Engineer: The target is a bacterial NadR/Ttd14 AAA domain-containing protein, possibly just one domain of it.

Target sequence: MLVVNLFGAPGSGKSTGAAYIFSQLKIAGVNAELVTEFVKDKVWENNEEVFKNQAYIFGKQSFKMSRCRDKVDVIVTDCPLLLSALYNSDEILGEEFNNVVHRVFDSYENMNFLINRVKAYQPVGRLQTEEESDQIQGSLMSLLTTMRVPYEIKNGNVAGYNEIIDDVLYYI

Starting minibinder: DDDDDRRSRAYRRQIRWELRVVERALDRGVDDLEYFYQLLRQIGRRMRAYLASDDGDDDDEEDEELYAWFLRLRRRFRRLLQ

Co-folded model of the target and the binder:
């Protein structure tokens, strides 16, 4: 089972890209599944305690992946398992948790893509949002580099998503 | 053994994609030479572990071609690091 991981800061287009890539792979006849973020449903339920427990979030997100094992040929996800290492601020869990996250991530066959935001910047009322996005993008690059995860950079537009689809179809 | 074939195909697909990532970076000009060198070393360790396993015993020509590709990339890196 191949896992297509879309890394990217908020506003990069990774969620739209994941949905687009998934739909196009299905149309092309690939036995594909889309795996989305577990935590988003909990935001709408106003359940803030879930966000404080990275071990719980990782377990739920990991199960969304593992239940597909041996049942589908390709997973497309905008929430790569490795992100649990980026967001782990739990002093009790420490680096041992990040190592567990990395080992579980590496147990899959991964194709990793870092999605660049290509939308025009609107300066009024959005400057801090762009800075926060750039900081998160830098943190994602640092995570991938530090953990020695191979990745390609693609633009967050239809052309970039089509390049990812072409890579997936070439390698399956 | 269908499971052995599946593991070997997954291995070869993963190695081929990762070698391509490193090669494309070298072709574009490497901004972070140490990062890509560490990726290549990691790929090499996975290849040696696979070739030492039961799945790697068959002297498969594709596995030999992948290892030759790895060695070509390693030579390119050695020239750049000197």
């Amino acid at each position: 089972m191949l896992v297509v991981n879309l890394f990217g800061a908020p506003g990069s287009g990774k969620s739209t890209g994941a949905a687009y890539i998934f739909s196009q792979l299905k149309i092309a006849g690939v036995n594909a599944e889309l795996v989305t973020e577990f935590v988003k449903d909990k935001v709408w339920e106003n359940n803030e305690e879930v966000f404080k427990n990275q071990a719980y979030i990782f377990g739920k997100q990991s199960f969304k992946m593992s239940r597909c094992r041996d049942k589908v040929d390709v997973i497309v996800t905008d929430c790569p398992l490795l992100l649990s290492a980026l967001y782990n601020s739990d002093e009790i869990l420490g680096e041992e948790f990040n190592n567990v996250v990395h080992r579980v991530f590496d147990s899959y066959e991964n194709m990793n893509f870092l999605i660049n935001r290509v939308k025009a910047y609107q300066p009024v009322g959005r400057l801090q949002t762009e800075e926060e996005s750039d900081q998160i993008q830098g943190s994602l690059m640092s995570l991938l580099t530090t953990m020695r995860v191979p990745y390609e950079i693609k633009n967050g537009n239809v052309a970039g998503y089509n390049e990812i689809i072409d890579d997936v179809l070439y390698y399956i | 053994d269908d499971d052995d074939d599946r593991r070997s195909r997954a291995y070869r697909r993963q190695i081929r994609w990762e070698l391509r990532v490193v090669e494309r970076a070298l072709d574009r000009g490497v901004d972070d030479l140490e990062y890509f060198y560490q990726l290549l070393r990691q790929i090499g360790r996975r290849m040696r572990a696979y070739l030492a396993s039961d799945d790697g015993d068959d002297d498969d020509e594709e596995d030999e071609e992948l290892y030759a590709w790895f060695l070509r990339l390693r030579r390119r890196f050695r020239r750049l690091l000197q």

Analyst: All structures and binding outcomes here are computed, not measured.

Engineer: What does L39Y do in the binder's second helix?

Analyst: It is predicted to be strongly deleterious. Leu39 rests against the target's loop residues Arg148 and Pro150, and with tyrosine no reliable binding pose emerges. The larger, polar-tipped ring may not fit there.

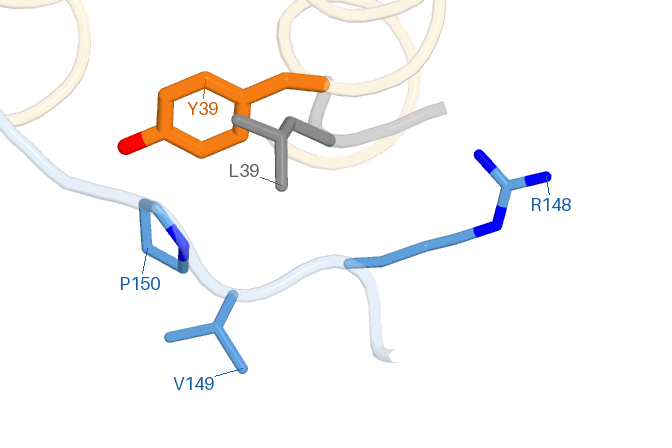
L39Y beside target Arg148, Val149 and Pro150, with the old side chain gray, the new one orange and target residues blue. Dashes in these pictures mark polar contacts in a single prediction; the discussion ignores those that don't recur across predictions.

Engineer: And R13Y, in the first helix?

Analyst: That ranks far lower than the parent sequence. Arg13 forms a salt bridge with target Glu109 and lies against target Tyr171. The candidate has no dependable pose, plausibly because tyrosine cannot supply the positive charge.

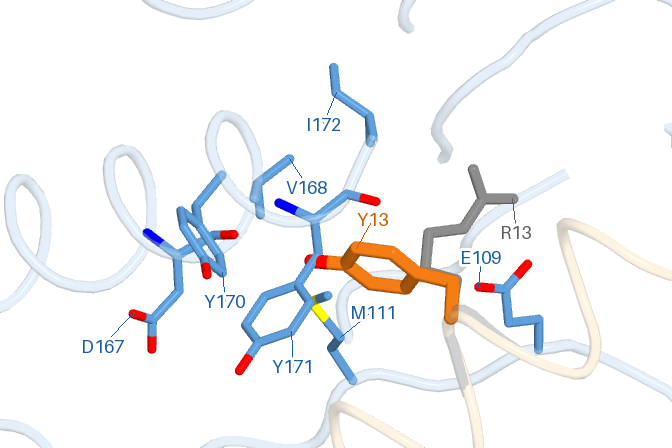
R13Y overlaid on the parent's pose, near target Glu109 and Tyr171.

Engineer: How does Q38G fare, back in the second helix?

Analyst: It is computed to be favorable and becomes the parent sequence. Gln38 leans on target Arg148, whereas glycine only grazes it. Glycine usually destabilizes helices, and the contacts don't explain the gain.

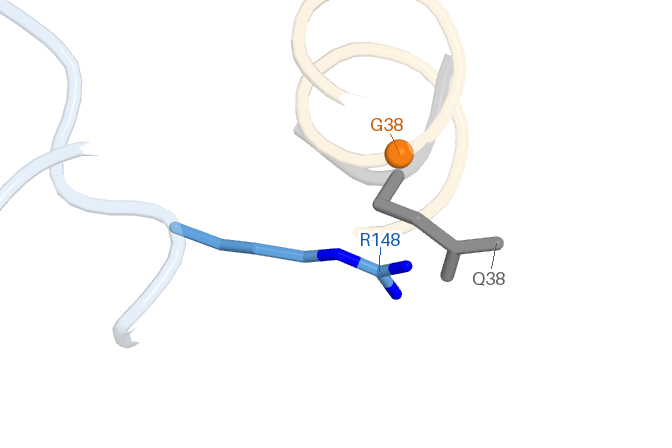
Q38G next to target Arg148.

Engineer: What about E18A/E34L/L39R together?

Analyst: The candidate ranks much worse, and its placement is uncertain. In the parent, Glu18 touches target Pro150, Glu34 brushes target Arg148, and Leu39 contacts both. Arginine at 39 might repel that target arginine, but no swap can be blamed individually.

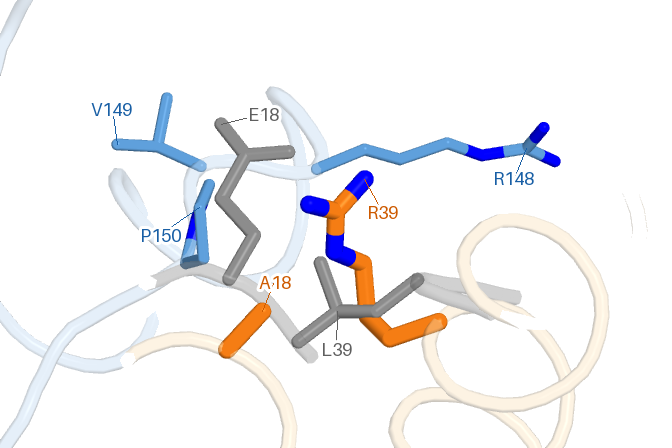
L39R and E18A around target Arg148, Val149 and Pro150.

Engineer: Suppose R13Y is made with Gly38 in place?

Analyst: It is predicted to be very harmful here too. The swap removes the charge that pairs with target Glu109, and again no convincing pose appears.

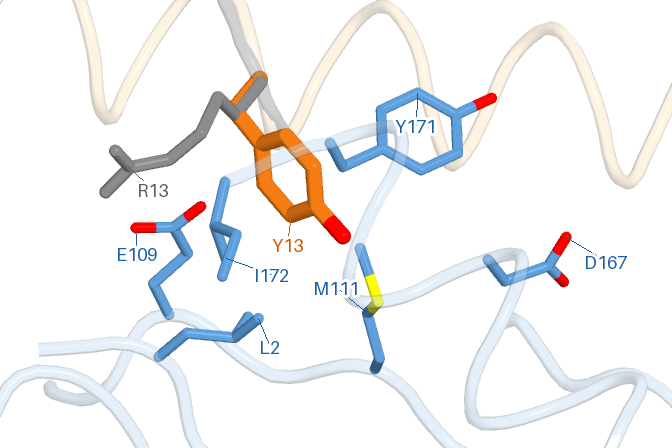
R13Y superimposed on the parent's pose, with target Glu109, Met111 and Tyr171.

Engineer: What happens with R24Y, further along the first helix?

Analyst: It is computed to be highly unfavorable. Arg24 bridges two target acids, Glu152 on a strand and Asp167 on a helix, despite the like charge of nearby target Lys154. Neutral tyrosine can form neither salt bridge, which may be why the complex has no trustworthy pose.

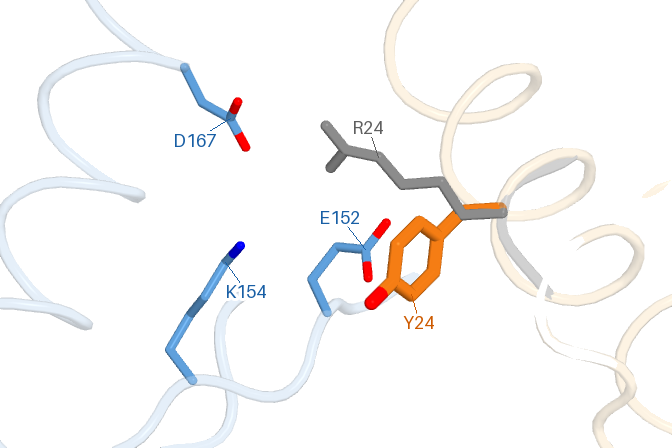
R24Y laid onto the parent's pose, near target Glu152, Lys154 and Asp167.

Engineer: And Y35Q, in the second helix?

Analyst: It ranks far worse. Tyr35 packs against target Thr145, Arg148 and Tyr151 and hydrogen-bonds to the backbone of target Val149. Glutamine keeps only Thr145. Binder Gln14 gains a hydrogen bond to the target's Asn110 backbone and binder Val21 reaches target Pro150, but these apparently cannot replace the ring's breadth and reach.

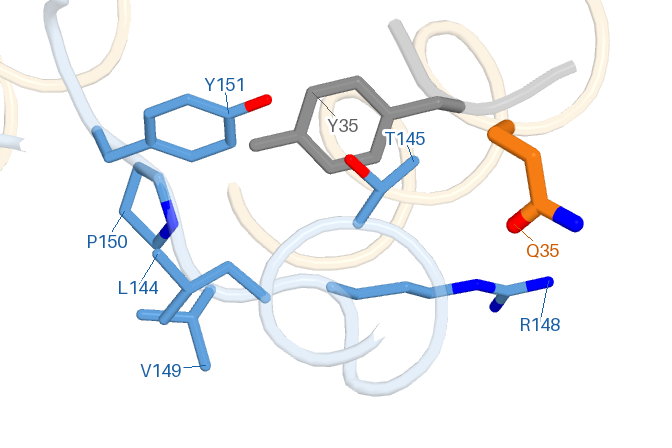
Y35Q beside target Thr145, Arg148, Val149 and Tyr151.

Engineer: How about R20P?

Analyst: That is predicted to be severely deleterious. Arg20 hydrogen-bonds to target Tyr171, while proline makes no lasting contact and the binder sits differently. Proline lacks the backbone NH that a helix needs, so it probably distorts the first helix.

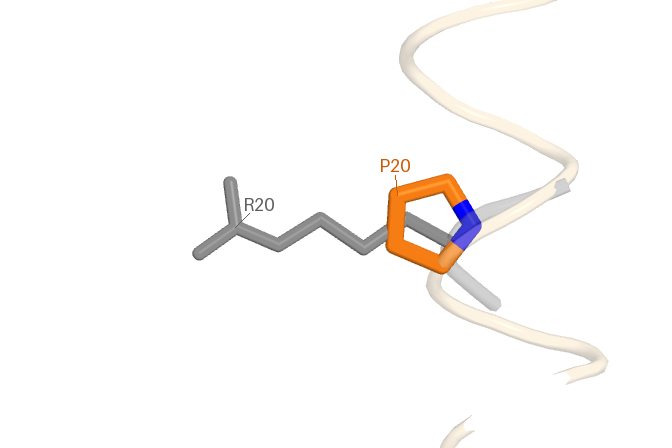
R20P with the old binder laid onto the new pose, and no target residue close enough to draw.

Engineer: What comes of Q14R/R16L/R24A, all in that helix?

Analyst: The candidate ranks much lower. Where Gln14 simply touches target Glu109, Arg14 forms a salt bridge to it and bonds to the target's Asn110 backbone, but binder Arg13 loses its own bridge. Leu16 gives up the contact with target Tyr171. Ala24 drops both salt bridges, though binder Arg20 picks up target Glu152. Losing Arg24 is a plausible cause, but the swaps aren't separated.

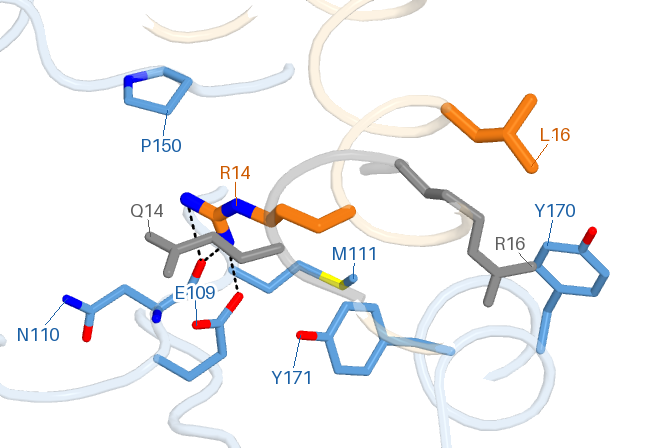
Q14R and R16L with target Glu109, Asn110 and Tyr171.

Engineer: And E18N by itself?

Analyst: It is predicted to be beneficial and is carried forward. Asparagine touches target Pro150 just as glutamate does. The difference is at neighboring binder Trp17, which leaves target Asn112 and Pro150 for Phe113, Glu152 and Asp167. A shorter, uncharged residue may let the tryptophan settle better on this acidic surface.

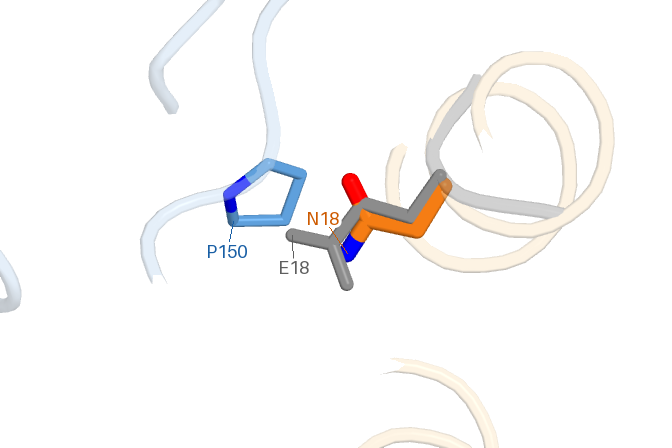
E18N against target Pro150.

Engineer: What does R20T/E23R/D59P do?

Analyst: It ranks higher, so all three swaps join the parent sequence. By now Arg20 only skims target Asp167, and Thr20 has no stable contact. Neither do position 23 in the first helix and position 59 in a loop, before or after. Elsewhere, binder Ala10 gains contact with target Glu109, and binder Val21 with target Pro150. The added positive charge at 23 or a stiffer loop could contribute, but no single swap can take the credit.

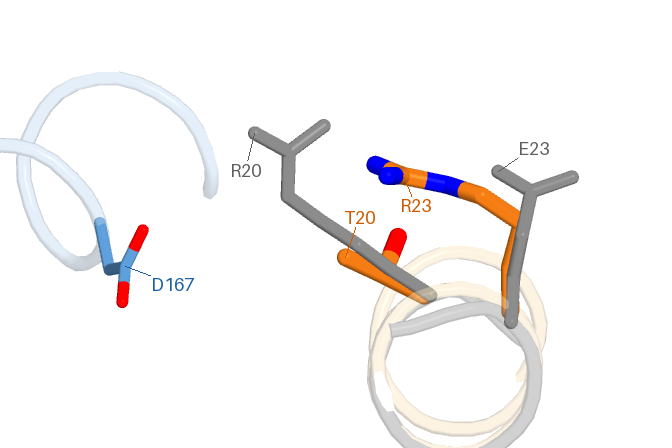
R20T and E23R near target Asp167.

Engineer: How does E34D compare, in the second helix?

Analyst: It is predicted to be neutral, so Glu34 stays. Glutamate makes no consistent contact, while aspartate adds a salt bridge and a backbone hydrogen bond to target Arg148. An exposed ion pair may gain little over contact with water.

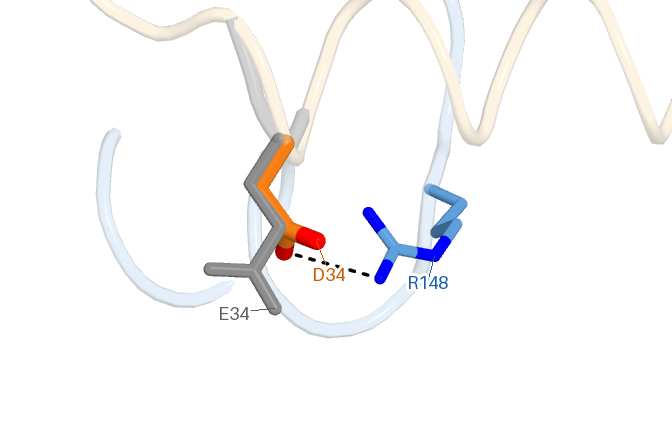
E34D beside target Arg148.

Engineer: What does R13Y do in this parent sequence?

Analyst: It is computed to be strongly unfavorable. This time there is a pose: Tyr13 keeps the contact with target Tyr171 but loses the bridge to Glu109. Binder Tyr35 also lets go of target Val149 and Tyr151. New contacts, including binder Arg6 with target Asp70 and binder Thr20 with target Tyr171, don't compensate. This suggests that packing alone is insufficient at position 13.

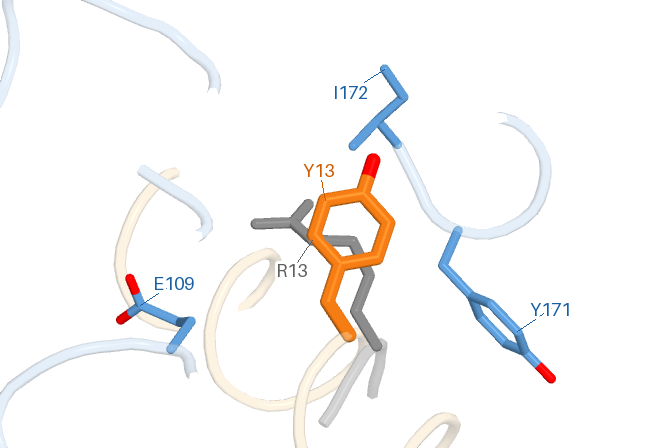
R13Y with target Glu109, Tyr171 and Ile172.

Engineer: What about W69Y, in the third helix?

Analyst: It is predicted to be harmless, with no gain, and isn't kept. Neither aromatic side chain engages the target, which is consistent with the unchanged ranking.

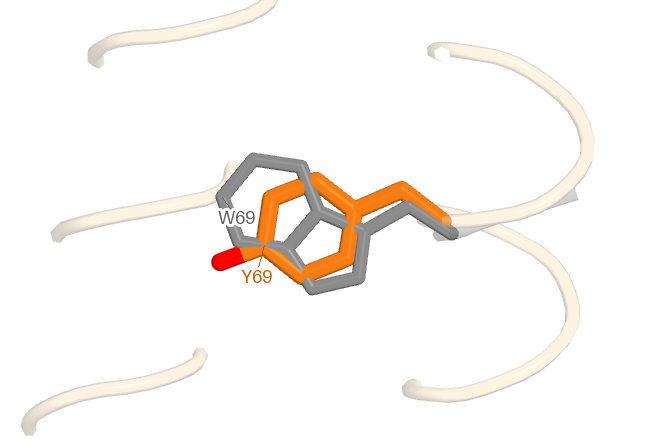
W69Y, with no target residue near enough to show.

Engineer: And R76Q, in the same helix?

Analyst: It ranks about level, and the parent sequence stands. Neither arginine nor glutamine holds a target contact. A backbone hydrogen bond appears between binder Glu34 and target Arg148, without evident benefit.

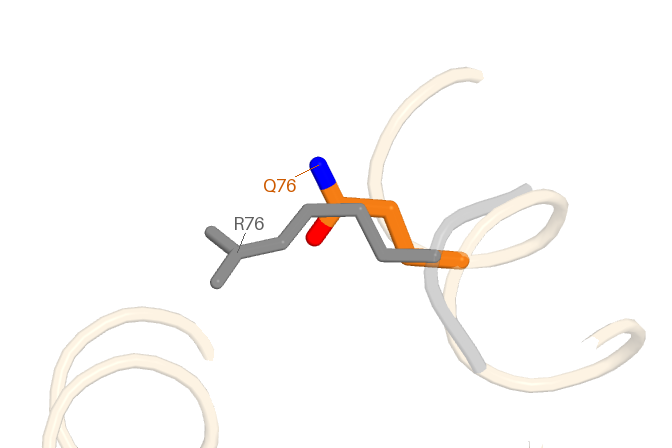
R76Q, with no target residue within drawing range.

Engineer: How does R16V/N18W/R28K do, in the first helix?

Analyst: It ranks worse. Val16 loses the arginine's faint touch on target Tyr170, and Trp18 meets target Pro150 as asparagine does. Lys28 hardly reaches target Glu152, where Arg28 makes a salt bridge. Binder Ala10 and Val21 also lose their contacts with target Glu109 and Pro150, respectively. The lost bridge or the bulk at 18 could be responsible, but neither is isolated.

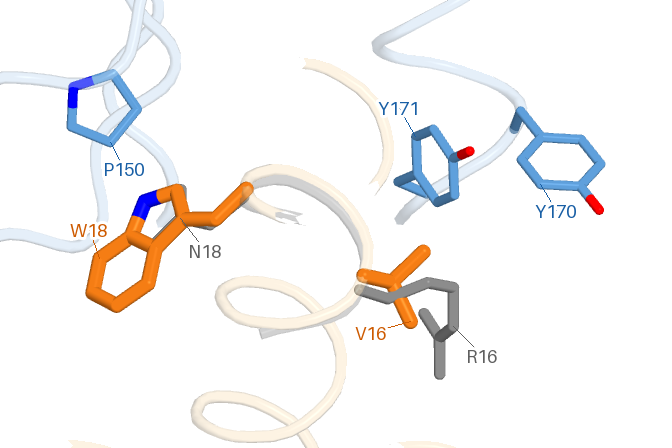
N18W and R16V near target Pro150, Tyr170 and Tyr171.

Engineer: And R24Y on the current parent sequence?

Analyst: It is again predicted to be very deleterious. Arg24 still pairs with target Glu152 and Asp167, and tyrosine leaves no credible pose. The swaps adopted since don't seem to lessen the reliance on that charge.

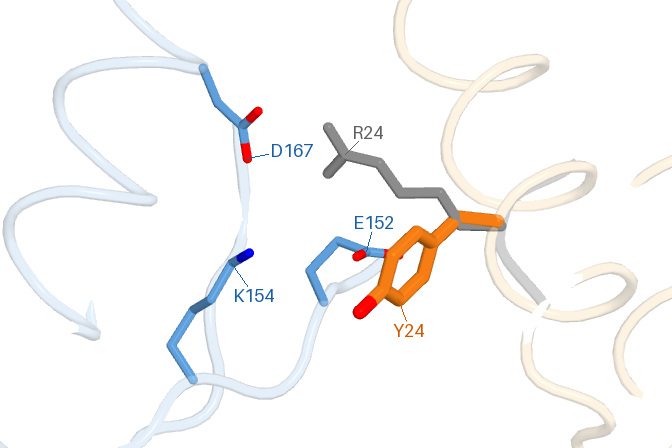
R24Y overlaid on the parent's pose, beside target Glu152, Lys154 and Asp167.

Engineer: Which design comes out best overall?

Analyst: The one carrying E18N/R20T/E23R/Q38G/D59P. It ranks far higher than the start, and its interface is predicted with confidence.

Final sequence: DDDDDRRSRAYRRQIRWNLTVVRRALDRGVDDLEYFYGLLRQIGRRMRAYLASDDGDDPDEEDEELYAWFLRLRRRFRRLLQ

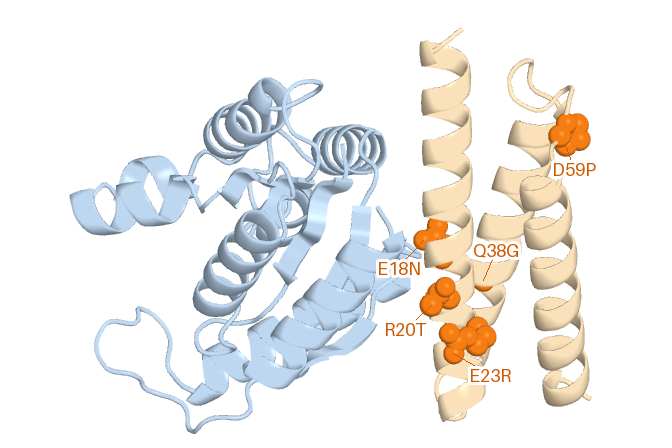
The final complex, with the target pale blue, the binder pale orange and side chains that differ from the start as orange spheres.

Engineer: So what does this target want from a binder?

Analyst: The predictions favor a first helix that presents arginines to the target's acids: Arg13 to Glu109, Arg24 to Glu152 and Asp167, and, on less direct evidence, Arg28 to Glu152. Between them, binder Trp17 spreads over target Met111, Phe113 and Tyr171, although it is never swapped. Beside target Pro150, they prefer asparagine to glutamate at binder position 18.

On the second helix, they favor Tyr35, for both its packing and its bond to the target's Val149 backbone, and a compact hydrophobic Leu39 against target Arg148 and Pro150. Glycine outranks glutamine at 38, while an extra salt bridge from 34 and the two third-helix swaps make little difference.

They argue against tyrosine at 13, 24 or 39, glutamine at 35, and proline within the first helix. New contacts elsewhere are not predicted to make up for losing the main anchors.